Interviewer: The target is an antibiotic biosynthesis monooxygenase from Propionibacteriaceae: MYFIVVKFQTKPEWTDRWLGLVDDFTRATRAEPGNLWFEWSRSVENPHEFVLVEAFTDDGAAPHVQSEHFQKAMKDLPQALASTPKIVSRQVEGEGWGEMGEMQVEPTPGG

The starting design is a 94-residue minibinder: QKLPDLKKFPRPAFLMYIRFILDGAENTYLRAKKLEGSDDPEAIEEIEKKKENAKKALNHIKNSDQMKQLLKENPKIAKKREKEIDKLLKLLSQ

Computed backbone of the complex, before any changes:
């Protein structure tokens, strides 16, 4: 799979609007057959930072960058950003999350 | 192995595609290194096919009109990407 983490620094006036701005991009990406996950988080350490954790199947990366929703995002998102996003990407073997058995947690019965 | 028509890629899509192909070529090289000394003929055949496909994808980018245009408009970025491509082409040809 292709595994990707992107850090976005928003302009302060866009921070609370960011999730609305990326909603169509997010929904369309998650609908791709080759998308394994596409998950937003807001940084605790940096109030204007959003982190995107995404993964695609090996054959899903090319359709993603060719998509209309990717093209639109690349055009629309820079207006909301204070700086060029930072990215780490790798192709790795396998598709999915493993359990971290070093920190085993038993589920609480009944809640 | 079908390679995409790069003429249809706006520049941001082309740059992201390069990133994915470089990531794939690096992974292929690392897998090939792990198989050095293997006597499994199916694993050897599979990795040689993956190496050939990775080299084809790298050359597809390198020889594209999109790369020529990037070299004219932003030679610093284009030359950096060409160096990365050439390095992986060399490693995959070992």
């Amino acid at each position: 799979m292709y595994f990707i983490v992107v850090k976005f620094q928003t302009k302060p006036e866009w921070t609370d609007r960011w999730l609305g701005l990326v909603d169509d991009f997010t929904r369309a990406t998650r609908a791709e057959p080759g998308n394994l996950w596409f998950e937003w988080s807001r940084s605790v350490e940096n109030p204007h930072e959003f982190v995107l954790v995404e993964a695609f199947t090996d054959d899903g990366a090319a359709p993603h960058v060719q998509s209309e929703h990717f093209q639109k995002a690349m055009k629309d998102l820079p207006q909301a950003l204070a700086s060029t996003p930072k990215i780490v990407s790798r192709q790795v073997e396998g598709e999915g999350w493993g359990e971290m058995g070093e920190m085993q947690v038993e589920p609480t019965p009944g809640g | 192995q079908k390679l995409p028509d790069l003429k249809k890629f706006p520049r941001p899509a082309f740059l992201m595609y390069i990133r994915f192909i470089l990531d794939g070529a690096e992974n292929t090289y690392l897998r090939a290194k792990k198989l050095e000394g293997s006597d499994d003929p199916e694993a050897i055949e599979e990795i040689e096919k993956k190496k050939e496909n990775a080299k084809k994808a790298l050359n597809h980018i390198k020889n594209s009109d999109q790369m020529k245009q990037l070299l004219k408009e932003n030679p610093k970025i284009a030359k950096k990407r060409e160096k990365e491509i050439d390095k992986l082409l060399k490693l995959l040809s070992q």

Where do they meet?

Designer: The binder's first helix and the loop before it lie across the target's helical residues, including Val65, Phe70 and Met74, and its strand residues, including Tyr2, Ile87, Ser89 and Gln91. The structures and binding outcomes here are all computed predictions, not measurements.

Interviewer: With that binder as the template, what comes of replacing its Tyr17 with Ser, together with Arg19 to Tyr, Phe20 to Asn and Asn27 to His?

Designer: The variant ranks far worse and has no reliable pose. In the template, Phe20 nestles against the target's Tyr2, Ile4, Ala61 and Val65. Polar Asn probably suits that greasy patch poorly, though any of these replacements could contribute.

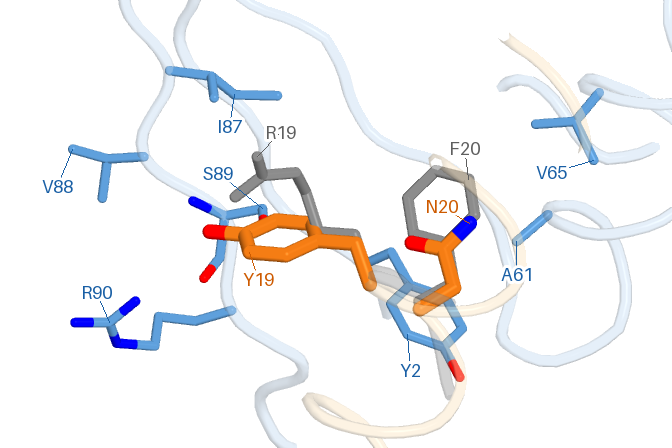
Phe20 to Asn and Arg19 to Tyr, overlaid on the template's pose, with old side chains gray, new ones orange, and target residues, including Tyr2, Val65 and Ile87, blue. Throughout, dashed lines are the polar contacts of just the one model drawn; the text counts only contacts that most of the models share.

Interviewer: What about Ala13 to Lys, Met16 to Glu, Asp23 to Glu and Gly24 to Ser?

Designer: It ranks far worse, and its placement is uncertain. Ala13 and Met16 normally cover the target's Val65, so the new charges may be stranded against a nonpolar surface.

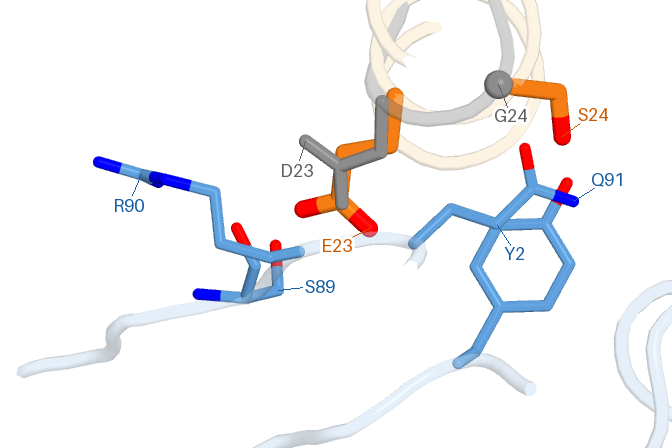
Asp23 to Glu and Gly24 to Ser, overlaid on the template's pose near target Tyr2, Ser89 and Gln91.

Interviewer: And Pro12 to Ile, Phe20 to Tyr, Asp23 to Asn and Gly24 to Asn?

Designer: Far worse, with no dependable pose. Tyr adds a hydroxyl at a largely hydrophobic contact, while Asn24 may crowd the target's Tyr2 and Gln91, which Gly only grazes.

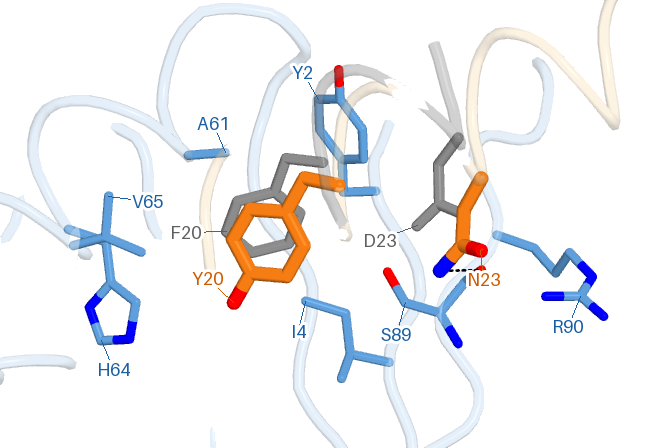
Phe20 to Tyr and Asp23 to Asn, with target Tyr2, Val65 and Ser89.

Interviewer: How do Arg19 to Phe, Asn27 to Phe and Arg31 to Tyr fare?

Designer: Together they rank far worse. The template's Asn27 hydrogen-bonds to target Gln91 and Glu93, and its Arg31 forms a salt bridge with Glu93. Phe cannot make those hydrogen bonds and Tyr lacks the charge, but without a trustworthy pose the cause stays open.

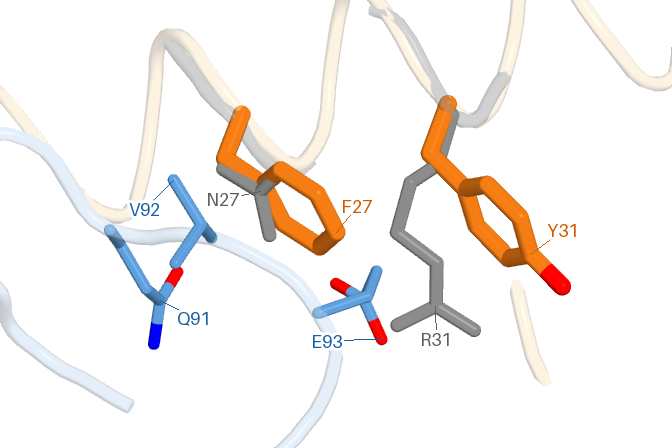
Asn27 to Phe and Arg31 to Tyr, overlaid on the template's pose beside target Gln91, Val92 and Glu93.

Interviewer: Take Pro4 to Leu, Ala13 to Arg, Tyr17 to Asp and Gly24 to Pro.

Designer: That variant ranks far worse and cannot be placed reliably. Proline this deep in a helix may distort it, and Asp17 lacks the ring that rests on the target's Ala62.

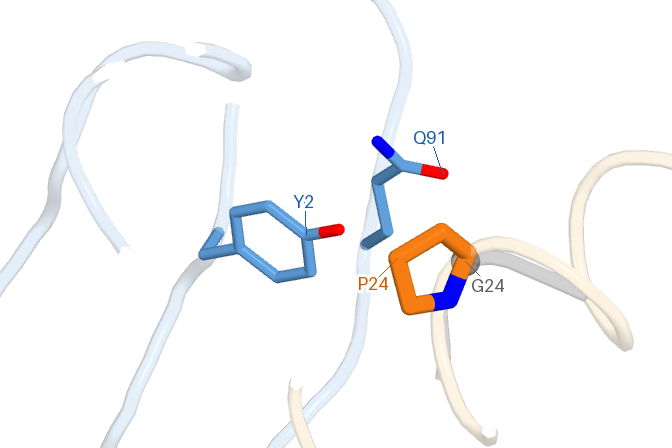
Gly24 to Pro, overlaid on the template's pose near target Tyr2 and Gln91.

Interviewer: What of Pro4 to Tyr, Pro12 to Lys, Met16 to Glu and Arg19 to Leu?

Designer: The ranking is far worse, the pose unresolved. Pro12 ordinarily touches target Met74, and Met16 meets target Val65 and Phe70. Charged side chains are plausibly poor partners for these hydrophobic residues.

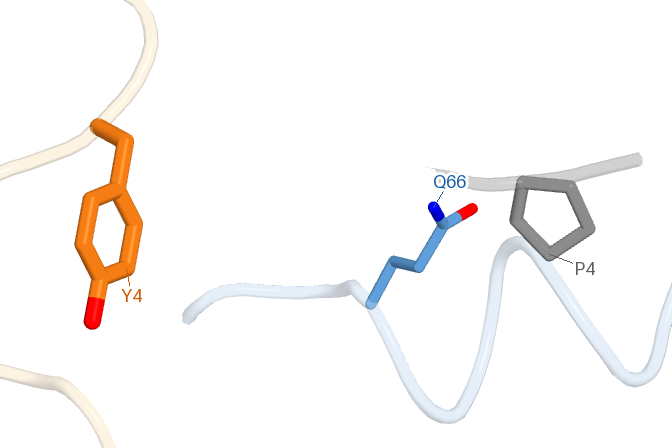
Pro4 to Tyr, overlaid on the template's pose beside target Gln66.

Interviewer: And Arg19 to Glu, Phe20 to Arg and Arg31 to Lys?

Designer: This ranks far worse, with no clear docking position. Lys keeps the positive charge, so I suspect Arg entering Phe20's hydrophobic patch, or the charge reversal beside target Ile87.

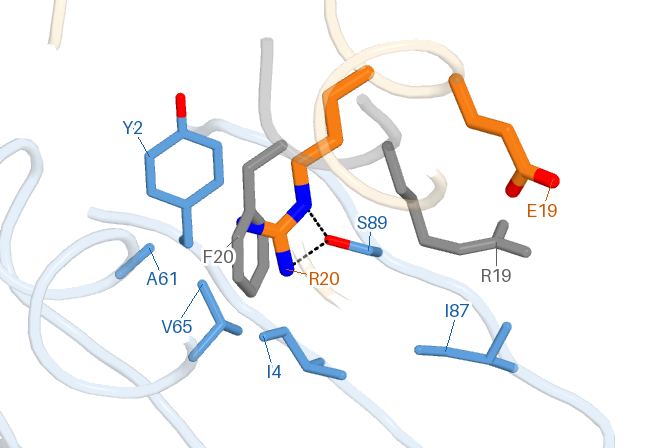
Phe20 to Arg and Arg19 to Glu, with target Tyr2, Val65 and Ile87.

Interviewer: How about Pro10 to Asn, Met16 to Val, Arg19 to Met and Arg31 to Lys?

Designer: It also ranks far worse. Short, branched Val favors helices less than Met and may not reach target Phe70, although the pose is too uncertain to confirm that.

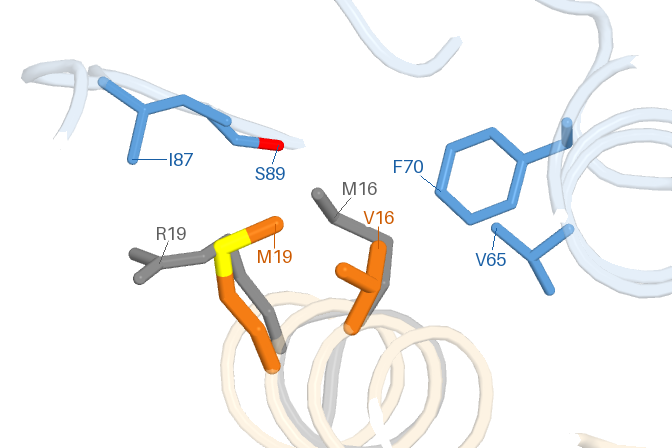
Met16 to Val and Arg19 to Met, with target Val65, Phe70 and Ile87.

Interviewer: Consider Phe9 to Glu, Pro12 to Arg, Met16 to Thr and Phe20 to Ala.

Designer: Far worse than the template, and no convincing pose emerges. The replacements strip away nonpolar surface facing target Gln66, Met74, Phe70 and Tyr2, which probably leaves too little packing.

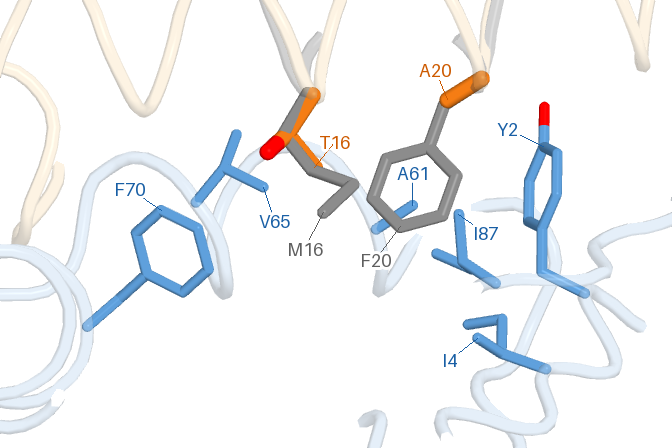
Phe20 to Ala and Met16 to Thr, overlaid on the template's pose near target Tyr2, Val65 and Phe70.

Interviewer: What happens with Pro10 to Ile, Met16 to Lys and Arg31 to Tyr?

Designer: They rank far worse, leaving the new contacts unknown. Lys16 would bring charge against target Val65 and Phe70, while Tyr31 gives up the salt bridge to Glu93. Either could matter.

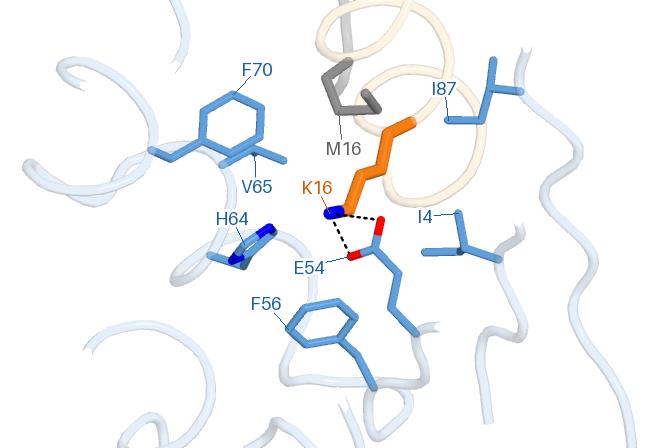
Met16 to Lys, with target Val65, Phe70 and Ile87.

Interviewer: And Phe9 to Val, Phe20 to Leu, Asp23 to Glu and Arg31 to Ala?

Designer: That combination ranks far worse and lacks a credible pose. Ala cannot pair with target Glu93, Val offers Gln66 less surface, and the longer Glu may disturb Asp23's hydrogen bond to target Ser89. Their effects cannot be separated from Leu's.

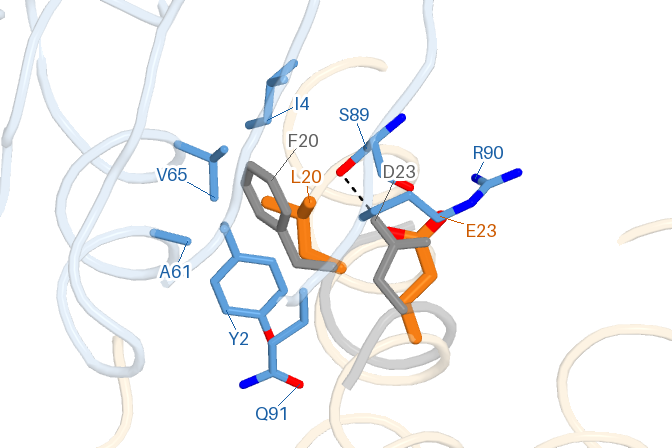
Phe20 to Leu and Asp23 to Glu, with target Tyr2, Val65 and Ser89.

Interviewer: What about Pro10 to Gly, Ala13 to Gly, Gly24 to Ser and Asn27 to Phe?

Designer: This variant ranks better and becomes the template. Ser24 gains a hydrogen bond to target Gln91, and Phe27 trades Asn's hydrogen bonds for packing along Gln91, Val92 and Glu93. Both new glycines only brush the target, while Phe9 now reaches its Val65. Asp23 stops packing against target Tyr2, and Arg31 against Glu93, though the salt bridge survives.

The gains plausibly outweigh the losses. Ser24 and Phe27 each also appear in far worse variants, so their company seems to matter.

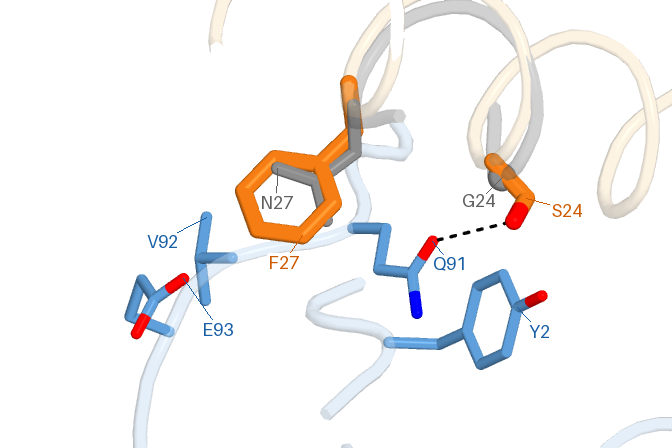
Asn27 to Phe and Gly24 to Ser, with target Tyr2, Gln91, Val92 and Glu93.

Interviewer: From there, how do Phe20 to Leu, Arg31 to Lys and Leu88 to Tyr fare?

Designer: They rank better, and all enter the template. Leu20 keeps the hydrophobic contact with target Tyr2, Ala61 and Val65 but loses Ile4. Lys31 preserves the salt bridge, and position 88 makes no lasting target contact either way. The contacts don't explain the gain, but Leu20 and Lys31 are evidently acceptable here.

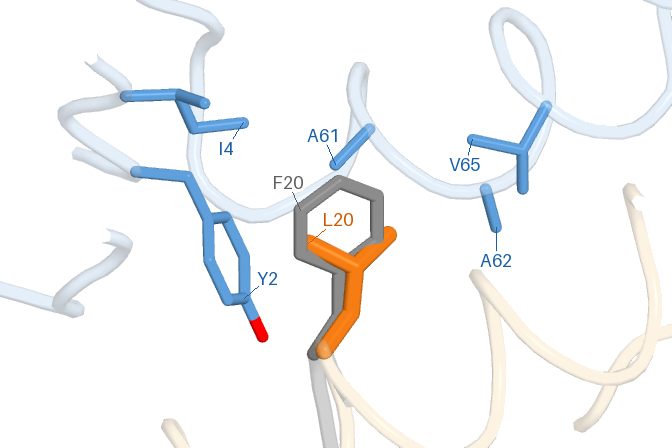
Phe20 to Leu, with target Tyr2, Ile4, Ala61 and Val65.

Interviewer: And Pro12 to Ile, Met16 to Ile, Asp23 to Ser and Phe27 to Tyr?

Designer: The result ranks far worse, so the template stays. Ile12 still meets target Met74, and Tyr27 adds a hydrogen bond to Glu93. However, Ile16 loses Met's contact with target Ile87, Ser23 bonds to Ser89's backbone without Asp's packing against Ser89 and Arg90, and Leu20 loses Val65. Thinner central packing may outweigh the added bond.

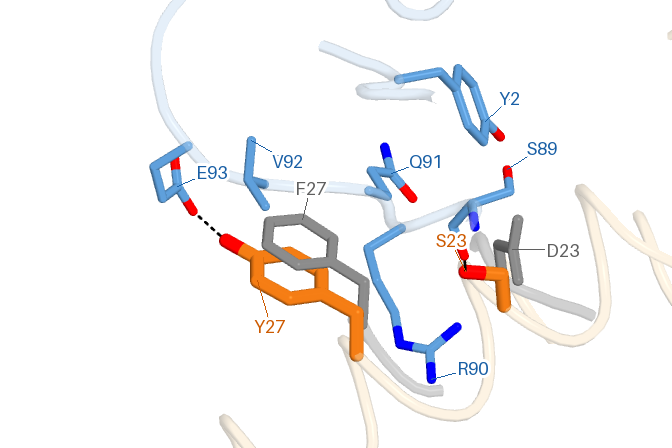
Phe27 to Tyr and Asp23 to Ser, with target Ser89, Arg90 and Glu93.

Interviewer: Take Phe9 to Trp, Met16 to Ile, Ser24 to Thr and Leu30 to Lys.

Designer: That ranks far worse. Trp9 keeps Phe's partners, and position 30 has no steady ones. Ile16 swaps target Ile87 for Met74, and Thr24 bonds to target Tyr2 instead of Gln91. The binder also loses Asp5's backbone hydrogen bond to Gln66 and Tyr17's contact with Ala62, suggesting a less favorable seating.

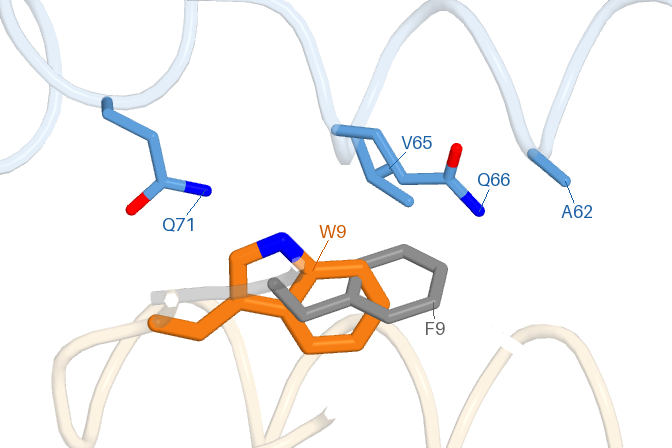
Phe9 to Trp, with target Val65 and Gln66.

Interviewer: What of Thr28 to Ile, Glu42 to Lys and Lys56 to Arg?

Designer: The ranking is essentially unchanged, and the template stays. None of these positions consistently touches the target before or after, which probably explains why.

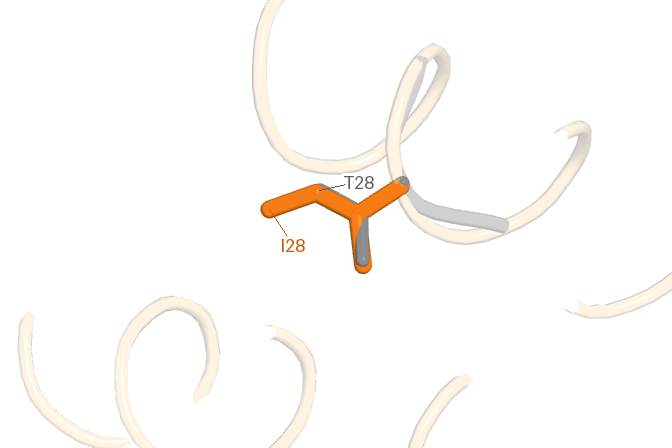
Thr28 to Ile, with no target residue close enough to draw.

Interviewer: Which design ranks best overall?

Designer: The one carrying Gly10, Gly13, Leu20, Ser24, Phe27, Lys31 and Tyr88. It ranks far better than the start and has a confidently predicted interface: QKLPDLKKFGRPGFLMYIRLILDSAEFTYLKAKKLEGSDDPEAIEEIEKKKENAKKALNHIKNSDQMKQLLKENPKIAKKREKEIDKYLKLLSQ

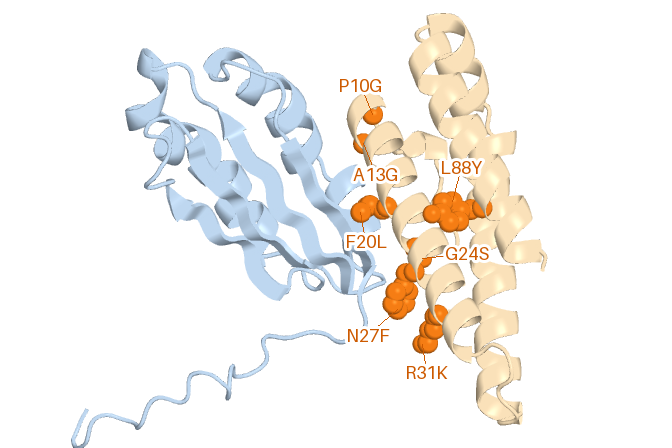
The final complex, with the target pale blue, the binder pale orange and side chains that differ from the start as orange spheres.

Interviewer: So what does this target want from a binder?

Designer: The predictions favor a hydrophobic center: flexible Met16 against target Val65, Phe70 and Ile87, and Leu or Phe at 20 against target Tyr2, Ala61 and Val65. Around it, binder Phe9, Pro12, Tyr17 and Arg19 cover Gln66, Met74, Ala62 and Ile87, respectively. Farther along, they favor hydrogen bonds from Asp23 and Ser24 to target Ser89 and Gln91, Phe27's ring across Gln91 to Glu93, and a positive charge at 31 for Glu93.

Because the replacements come in groups, the warnings are inferences: avoid charged or small polar residues at 16 and 20, beta-branched residues such as Val or Ile at 16, proline in mid-helix, and losing the charge at 31.